# Substitutions in a minibinder against TsaE

The target is the tRNA threonylcarbamoyladenosine biosynthesis protein TsaE from Desulfuromonas thiophila.

Target sequence: MRLCCLVSNSPAQTGQIGWQLGQWLDAPCRILLQGDLGCGKTCLATALARGLGVPPQQPVASPTYTLMNSYQGRLPLYHFDLYRLAGAEELEDLGFDEFLYANGVSLVEWPDRDPRLQKDALRIQLRWLESESRELSFFADTLFQQQHAVLCHRIRTLAGLVPPDR

Starting binder: SPIISVLLVNNSLLIYFRNEEAAEEEFEEIKEALEEDPDELLEEIEDFVQYEDLWDEIKDFVYENDLEADPDKPTLFITPK

Structure prediction before any mutation:
Amino acid sequence: MRLCCLVSNSPAQTGQIGWQLGQWLDAPCRILLQGDLGCGKTCLATALARGLGVPPQQPVASPTYTLMNSYQGRLPLYHFDLYRLAGAEELEDLGFDEFLYANGVSLVEWPDRDPRLQKDALRIQLRWLESESRELSFFADTLFQQQHAVLCHRIRTLAGLVPPDR
Amino acid sequence: SPIISVLLVNNSLLIYFRNEEAAEEEFEEIKEALEEDPDELLEEIEDFVQYEDLWDEIKDFVYENDLEADPDKPTLFITPK
């Protein structure tokens, strides 16, 4: 179910959205970042880490080759990049399943490489519009919304006075 | 301050307040500031902006546009007319 759709016209606007999302996180959850290379996933991920309280001295970068990096904010943050993942079984073989379901925030780039991740997750789809402009679409299933009702409500209100279609 | 969040999204400056009462109390003051002294508005929201580049964009947005405020409590949307 779509929660809202936002247009960001700069990396700074995208960063502030990510930072604010990080500030709002107060319970373990999975967040999926979808979008093509260069669409702003890393900008959003870095900002979310800062909003969660990861110190600015600790660099945050996509773990494309390491598969996962971990950080400590107000909650543990497990940042995955599944771009190079051959299939879901590889993730199990490497022992990373426990971090995807750990008592912390799991932030997953390229989540389609493991279809099991789609349930009980906040999904953020970034789409290029032009130059520095991106469209950010937020989706959550019923289970996620029941677990994170306040967060989902806050996300819905970011789009303004437009009534929900459903 | 009753403000908990400031964003620039969808060509709008969004101010998220602690609750509906706080948003109601601030609406008329913000509307007056947009018409008479936008520096008062900027002073109120500066501390809620994490990125210096975003702050420059917000200042440009406020100074370069004819703006109106629309409440959707506990938020306030400030948009070009």
């Amino acid at each position: 179910m779509r929660l809202c759709c936002l247009v960001s016209n700069s990396p700074a606007q995208t960063g502030q959205i990510g930072w604010q999302l990080g500030q709002w996180l107060d319970a373990p959850c999975r967040i999926l970042l979808q979008g093509d290379l260069g669409c702003g996933k890393t900008c959003l991920a870095t900002a979310l880490a800062r909003g969660l309280g990861v110190p600015p001295q600790q660099p945050v970068a996509s773990p494309t080759y390491t598969l996962m990096n971990s950080y400590q904010g107000r909650l543990p943050l497990y940042h995955f990049d599944l771009y190079r993942l051959a299939g879901a079984e590889e993730l199990e073989d490497l022992g990373f399943d426990e971090f995807l379901y750990a008592n912390g925030v799991s932030l997953v780039e390229w989540p389609d490489r493991d279809p099991r991740l789609q349930k009980d997750a906040l999904r953020i789809q970034l789409r290029w519009l032009e130059s520095e402009s991106r469209e950010l679409s937020f989706f959550a299933d019923t289970l996620f919304q029941q677990q994170h009702a306040v967060l989902c409500h806050r996300i819905r209100t970011l789009a303004g006075l437009v009534p929900p279609d459903r | 301050s009753p403000i908990i969040s400031v964003l620039l999204v969808n060509n709008s400056l969004l101010i998220y307040f602690r609750n509906e009462e706080a948003a109601e109390e601030e609406f008329e003051e913000i509307k007056e500031a947009l018409e008479e002294d936008p520096d008062e508005l900027l002073e109120e929201i500066e501390d809620f902006v994490q990125y210096e580049d975003l702050w420059d964009e917000i200042k440009d947005f406020v100074y370069e546009n004819d703006l109106e405020a629309d409440p959707d409590k506990p938020t306030l949307f400030i948009t070009p007319k």

All structures and binding outcomes here are computed predictions, and none has been measured.

## Y16M

Binder Y16, on the second strand, only grazes target R154 and T157. Predicted affinity after Y16M shows a large improvement over the starting design, and this mutant becomes the running best.

Methionine lies against target W24 and T157. Its flexible, nonpolar chain probably settles where the rigid tyrosine ring cannot.

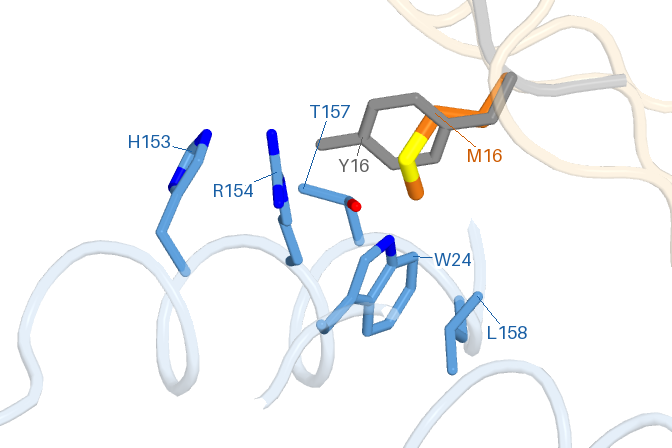
Y16M near target W24, R154, T157 and L158, with the old side chain gray, the new one orange and target residues blue. Throughout, dashed lines are the polar contacts of just the one model drawn; the text counts only contacts that most of the models share.

## S5T and Q50L

Binder S5, on the first strand, hydrogen-bonds to target Q20. Binder Q50, in a loop, rests on target W19 and bonds to Q16 through its backbone. S5T with Q50L is expected to lower affinity sharply, so neither is kept.

The mutant cannot be placed reliably on the target. Added branching or a lost polar group could be responsible.

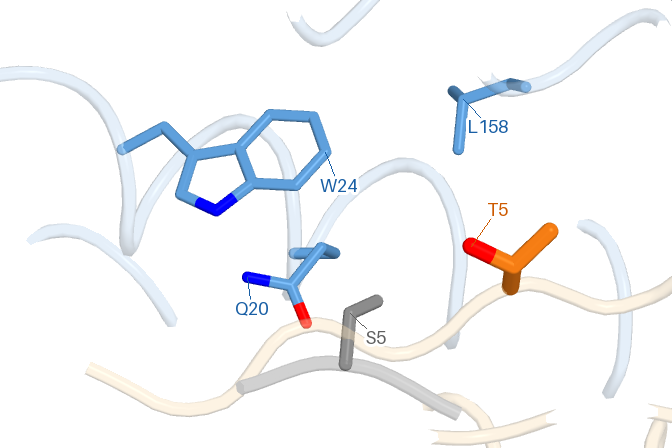
S5T overlaid on the earlier pose, near target Q20, W24 and L158.

## N10M and D72S

Binder N10, in a loop, hydrogen-bonds to the backbone of target V7 through both its backbone and its side chain. Binder D72, on the third strand, bonds to the backbone of target L161. Predicted binding after both substitutions is much worse than that of the running best, which stands.

No dependable pose emerges. Methionine cannot replace the asparagine side chain's hydrogen bond, a plausible cause, although D72S is not excluded.

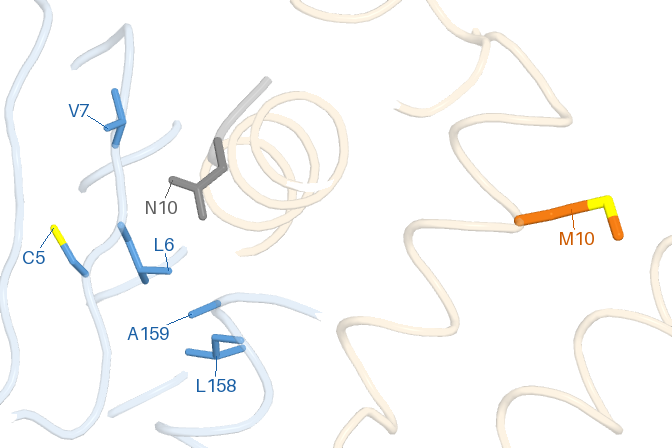
N10M overlaid on the earlier pose, near target C5, L6 and V7.

## V9F

Binder V9, on the first strand, sits against target I17. Given V9F, the model would expect greatly diminished binding, and valine stays.

The ring meets target L6 and L158 instead, while binder F77 loses touch with target G160. Phenylalanine seems too bulky here and may displace its neighbors.

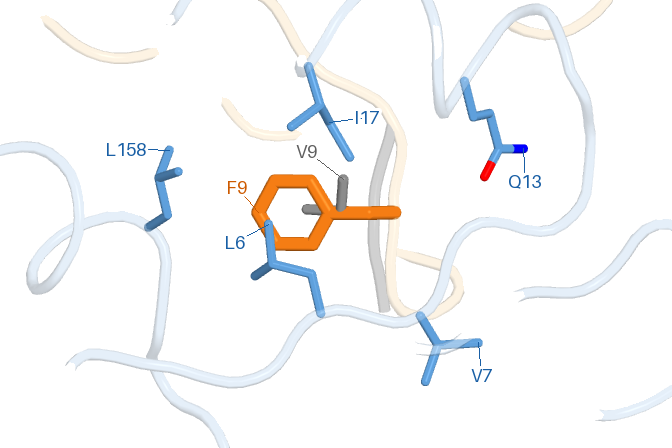
V9F among target L6, I17 and L158.

## L54F and D72E

Binder L54, on the third helix, contacts target A12, Q13 and Q16, while binder D72 bonds to the backbone of target L161. Predicted affinity for the pair shows a decline from the running best, and both are dropped.

F54 keeps the same partners, but E72 loses the hydrogen bond. Binder I4 and V9 gain contacts with target R154 and L6, respectively. Either substitution could account for the decline.

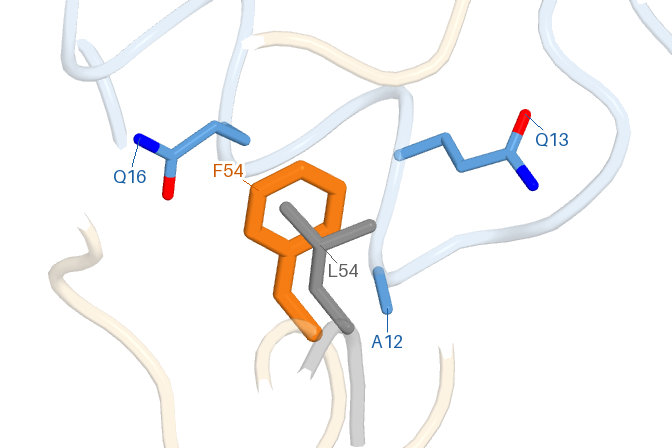
L54F beside target A12, Q13 and Q16.

## L54K

This mutant changes only binder L54, the leucine covering target A12, Q13 and Q16. L54K is expected to lower affinity severely, and leucine remains.

The prediction gives no trustworthy complex. Although the glutamines have polar tips, this patch probably suits a nonpolar cover, and burying lysine's charge would be costly.

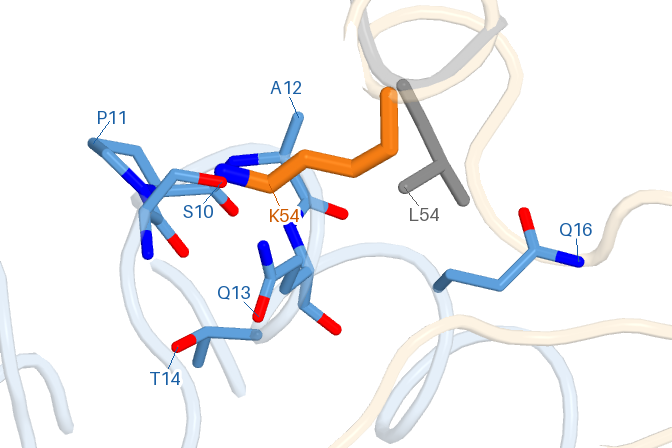
L54K overlaid on the earlier pose, near target A12, Q13 and Q16.

## S12Q and D72K

Binder S12, on the second strand, has no lasting contact with the target, and binder D72 bonds to the backbone of target L161. Predicted binding after S12Q and D72K is better than that of the running best, so both are carried forward.

Q12 also stays clear of the target, and K72 merely brushes target G160. The contacts do not explain the gain, but the aspartate's hydrogen bond appears dispensable.

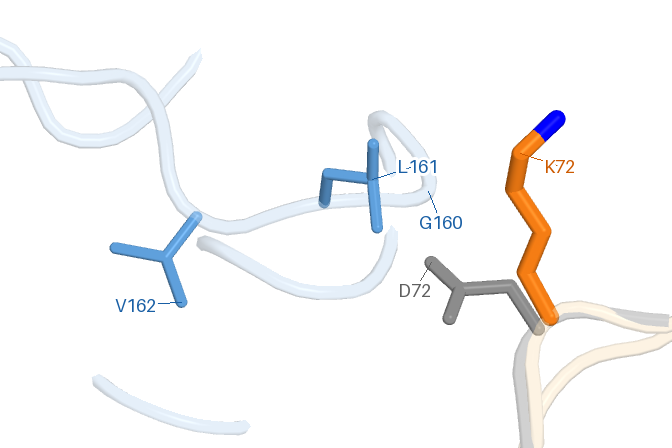
D72K near target G160, L161 and V162.

## S5A and Q50Y

Binder S5 hydrogen-bonds to target Q20, and binder Q50 contacts target Q16 and W19. Given S5A and Q50Y, the model would expect strongly diminished binding, and neither is retained.

No reliable pose is found. Alanine removes a hydroxyl and tyrosine adds a large ring, and their effects cannot be separated.

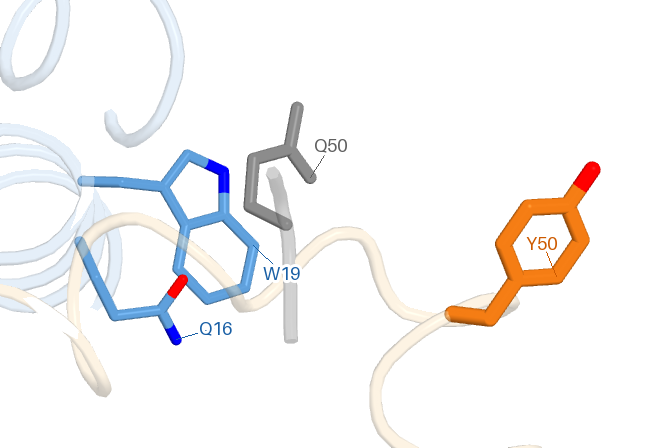
Q50Y overlaid on the earlier pose, near target Q16 and W19.

## Q50N and K72S

Binder Q50 lies against target W19 with its backbone bonded to Q16, while binder K72 skims target G160. Predicted affinity for the pair shows no real departure from the running best, which stays.

N50 preserves those contacts, S72 has no persistent partner, and binder Y51 gains a hydrogen bond to the backbone of target G15. A shorter amide seems acceptable at 50. Serine's tolerance at 72 also points toward N10M as the cause of that earlier mutant's decline.

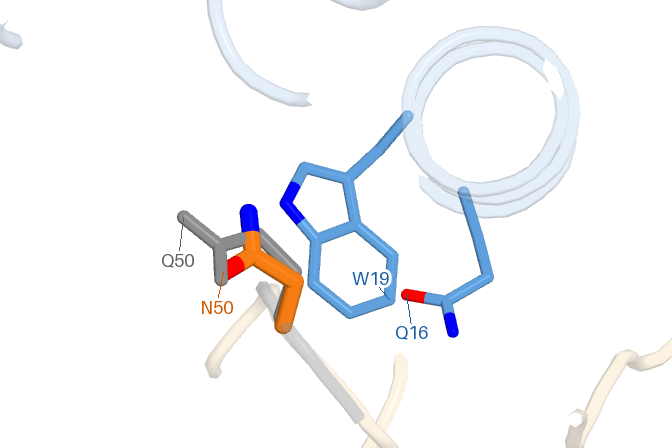
Q50N beside target Q16 and W19.

## V9I and M16E

Binder V9 touches target L6 and I17, and binder M16 nestles among target W24, R154, T157 and L158. V9I with M16E is expected to lower affinity greatly, so both are discarded.

I9 additionally reaches target V7 and S8, while E16 disengages. Binder S5 loses target Q20, and the backbone bond to target Q16 shifts from binder V6 to L8. A charge at the largely nonpolar site around 16 is a likely problem, though extra bulk at 9 may also move the strand.

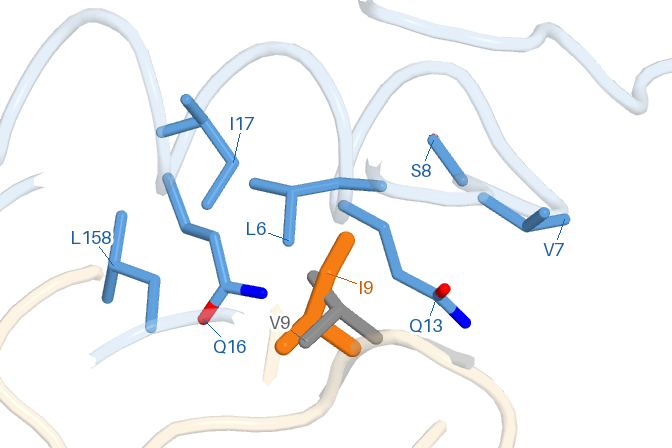
V9I among target L6, V7, S8 and I17.

## Y51F and F77Y

Binder Y51, in a loop, covers target G15, Q16 and W19. Binder F77, on the fourth strand, rests against target L158, A159 and G160. Predicted binding after both substitutions is far worse than that of the running best, which is retained.

F51 keeps its partners. Y77 gains a hydrogen bond to the backbone of target T157 but leaves L158. That lost nonpolar contact may matter more than the new bond, though neither substitution is tested alone.

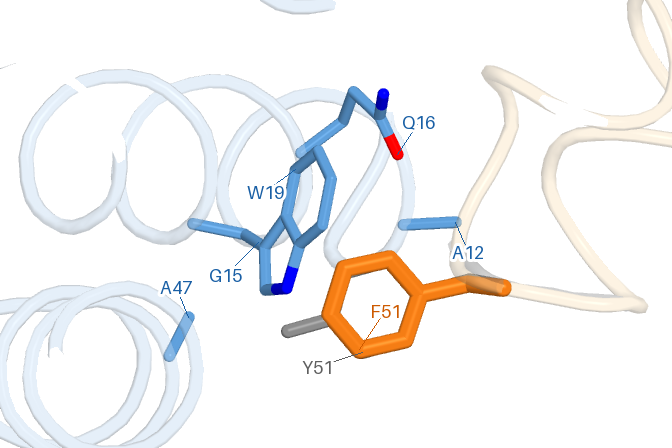
Y51F beside target G15, Q16 and W19.

## Q50L and D53E

Binder Q50 contacts target Q16 and W19, and binder D53, on the third helix, just reaches target A12. Given Q50L and D53E, the model would expect much diminished binding, and neither is adopted.

Both new residues keep the old contacts, but binder S5, L7 and M16 loosen from target Q20, I17 and T157, respectively. The whole binder may sit differently. Both mutants containing Q50L fare poorly, which casts suspicion on it without isolating it.

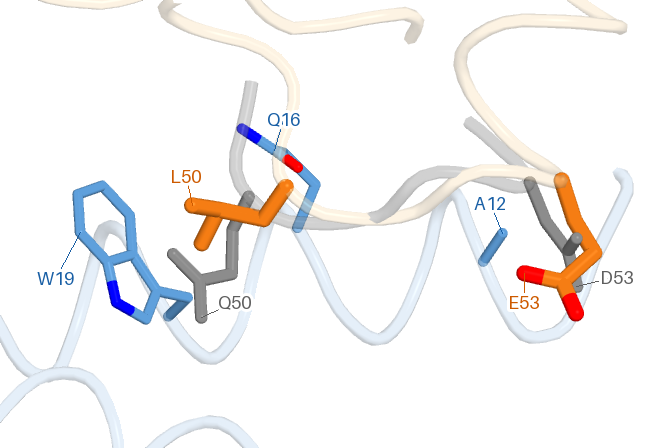
Q50L and D53E near target A12, Q16 and W19.

## P71Q

Binder P71, on the third strand, makes no consistent target contact. Predicted affinity after P71Q shows essentially no departure from the running best, and proline stays.

Glutamine finds no partner either, which probably explains the indifference.

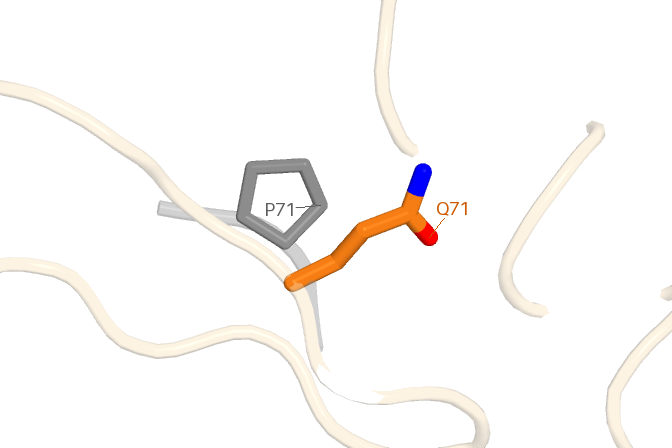
P71Q, with no target residue close enough to be drawn.

## L14S and Y51T

Binder L14, on the second strand, leans on target L158, while binder Y51 covers target G15, Q16 and W19. L14S with Y51T is expected to leave affinity about intact, and the running best is unchanged.

S14 hydrogen-bonds to the backbone of target L158, and T51 only grazes target A12. The bond to target Q20 passes from binder S5 to the backbone of I4. Neither large side chain appears essential, although new bonds may offset lost packing.

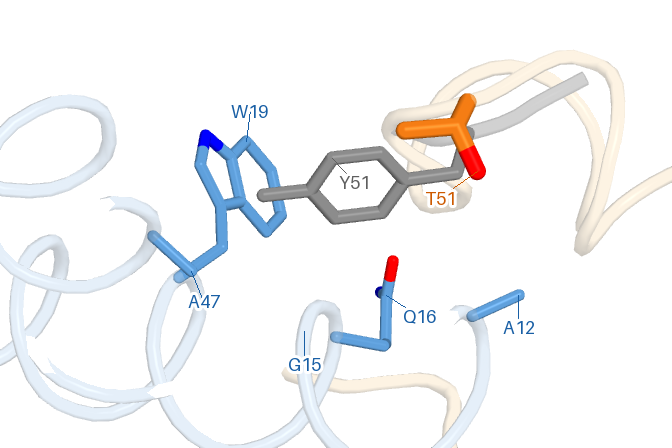
Y51T near target A12, G15, Q16 and W19.

## L14V and P74E

Binder L14 contacts target L158, and binder P74, in a loop, has no regular partner. Predicted binding after L14V and P74E is better than that of the running best, and both are carried forward.

E74 lies against target H153 and hydrogen-bonds to it, a natural pairing of carboxylate and histidine. V14 hardly reaches target L158, and binder S5 loses its bond to target Q20. The new histidine contact plausibly drives the gain, but L14V may contribute.

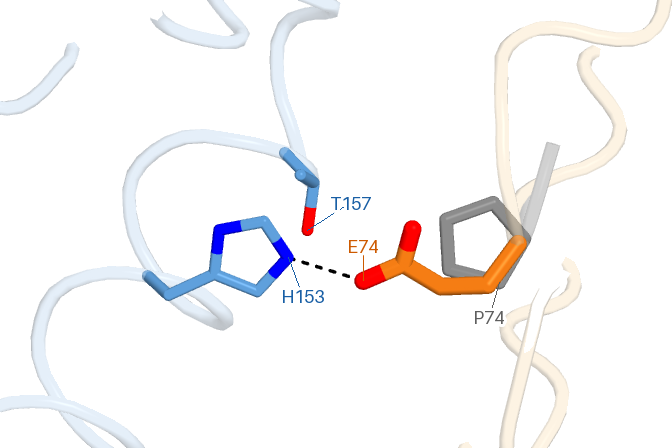
P74E near target H153 and T157.

## E74A and F77W

Binder E74 bonds to target H153, and binder F77 spans target L158, A159 and G160. Given E74A and F77W, the model would expect markedly diminished binding, so neither is kept.

A74 loses the histidine, and W77 keeps target L158 and A159 but not G160. Binder S5 regains its bond to target Q20. The missing carboxylate, the larger ring or both may be responsible.

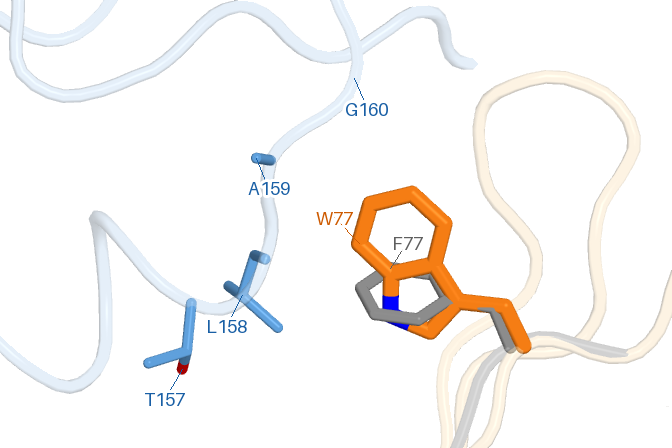
F77W beside target L158, A159 and G160.

## The final design

The best design overall carries S12Q, L14V, Y16M, D72K and P74E. It is predicted to bind far better than the starting design, with a confidently modelled interface.

Final binder: SPIISVLLVNNQLVIMFRNEEAAEEEFEEIKEALEEDPDELLEEIEDFVQYEDLWDEIKDFVYENDLEADPKKETLFITPK

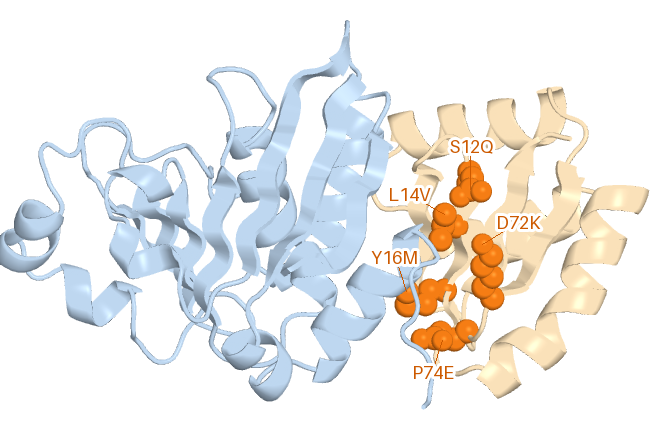
The final complex, with the target pale blue, the binder pale orange and side chains that differ from the start as orange spheres.

## What the predictions favor

The binder's first strand carries much of the modelled interface. The backbones of I4 and V6 bond to target Q20 and Q16, while L7 and V9 cover target I17. The predictions favor compact valine at binder position 9, flexible nonpolar methionine at 16 beside target W24, and leucine at 54 against target A12, Q13 and Q16.

Less certainly, because the evidence comes from paired substitutions, they favor serine at binder position 5, asparagine at 10 for the backbone of target V7, an amide at 50, glutamate at 74 for target H153, and phenylalanine at 77 against target L158. Binder E57, never varied, bonds to target S10 and Q13. Binder positions 14, 51, 71 and 72 appear more permissive.

The clearest things to avoid are an aromatic ring at binder position 9 and lysine at 54. A charge at 16 and larger rings at 77 are also suspect.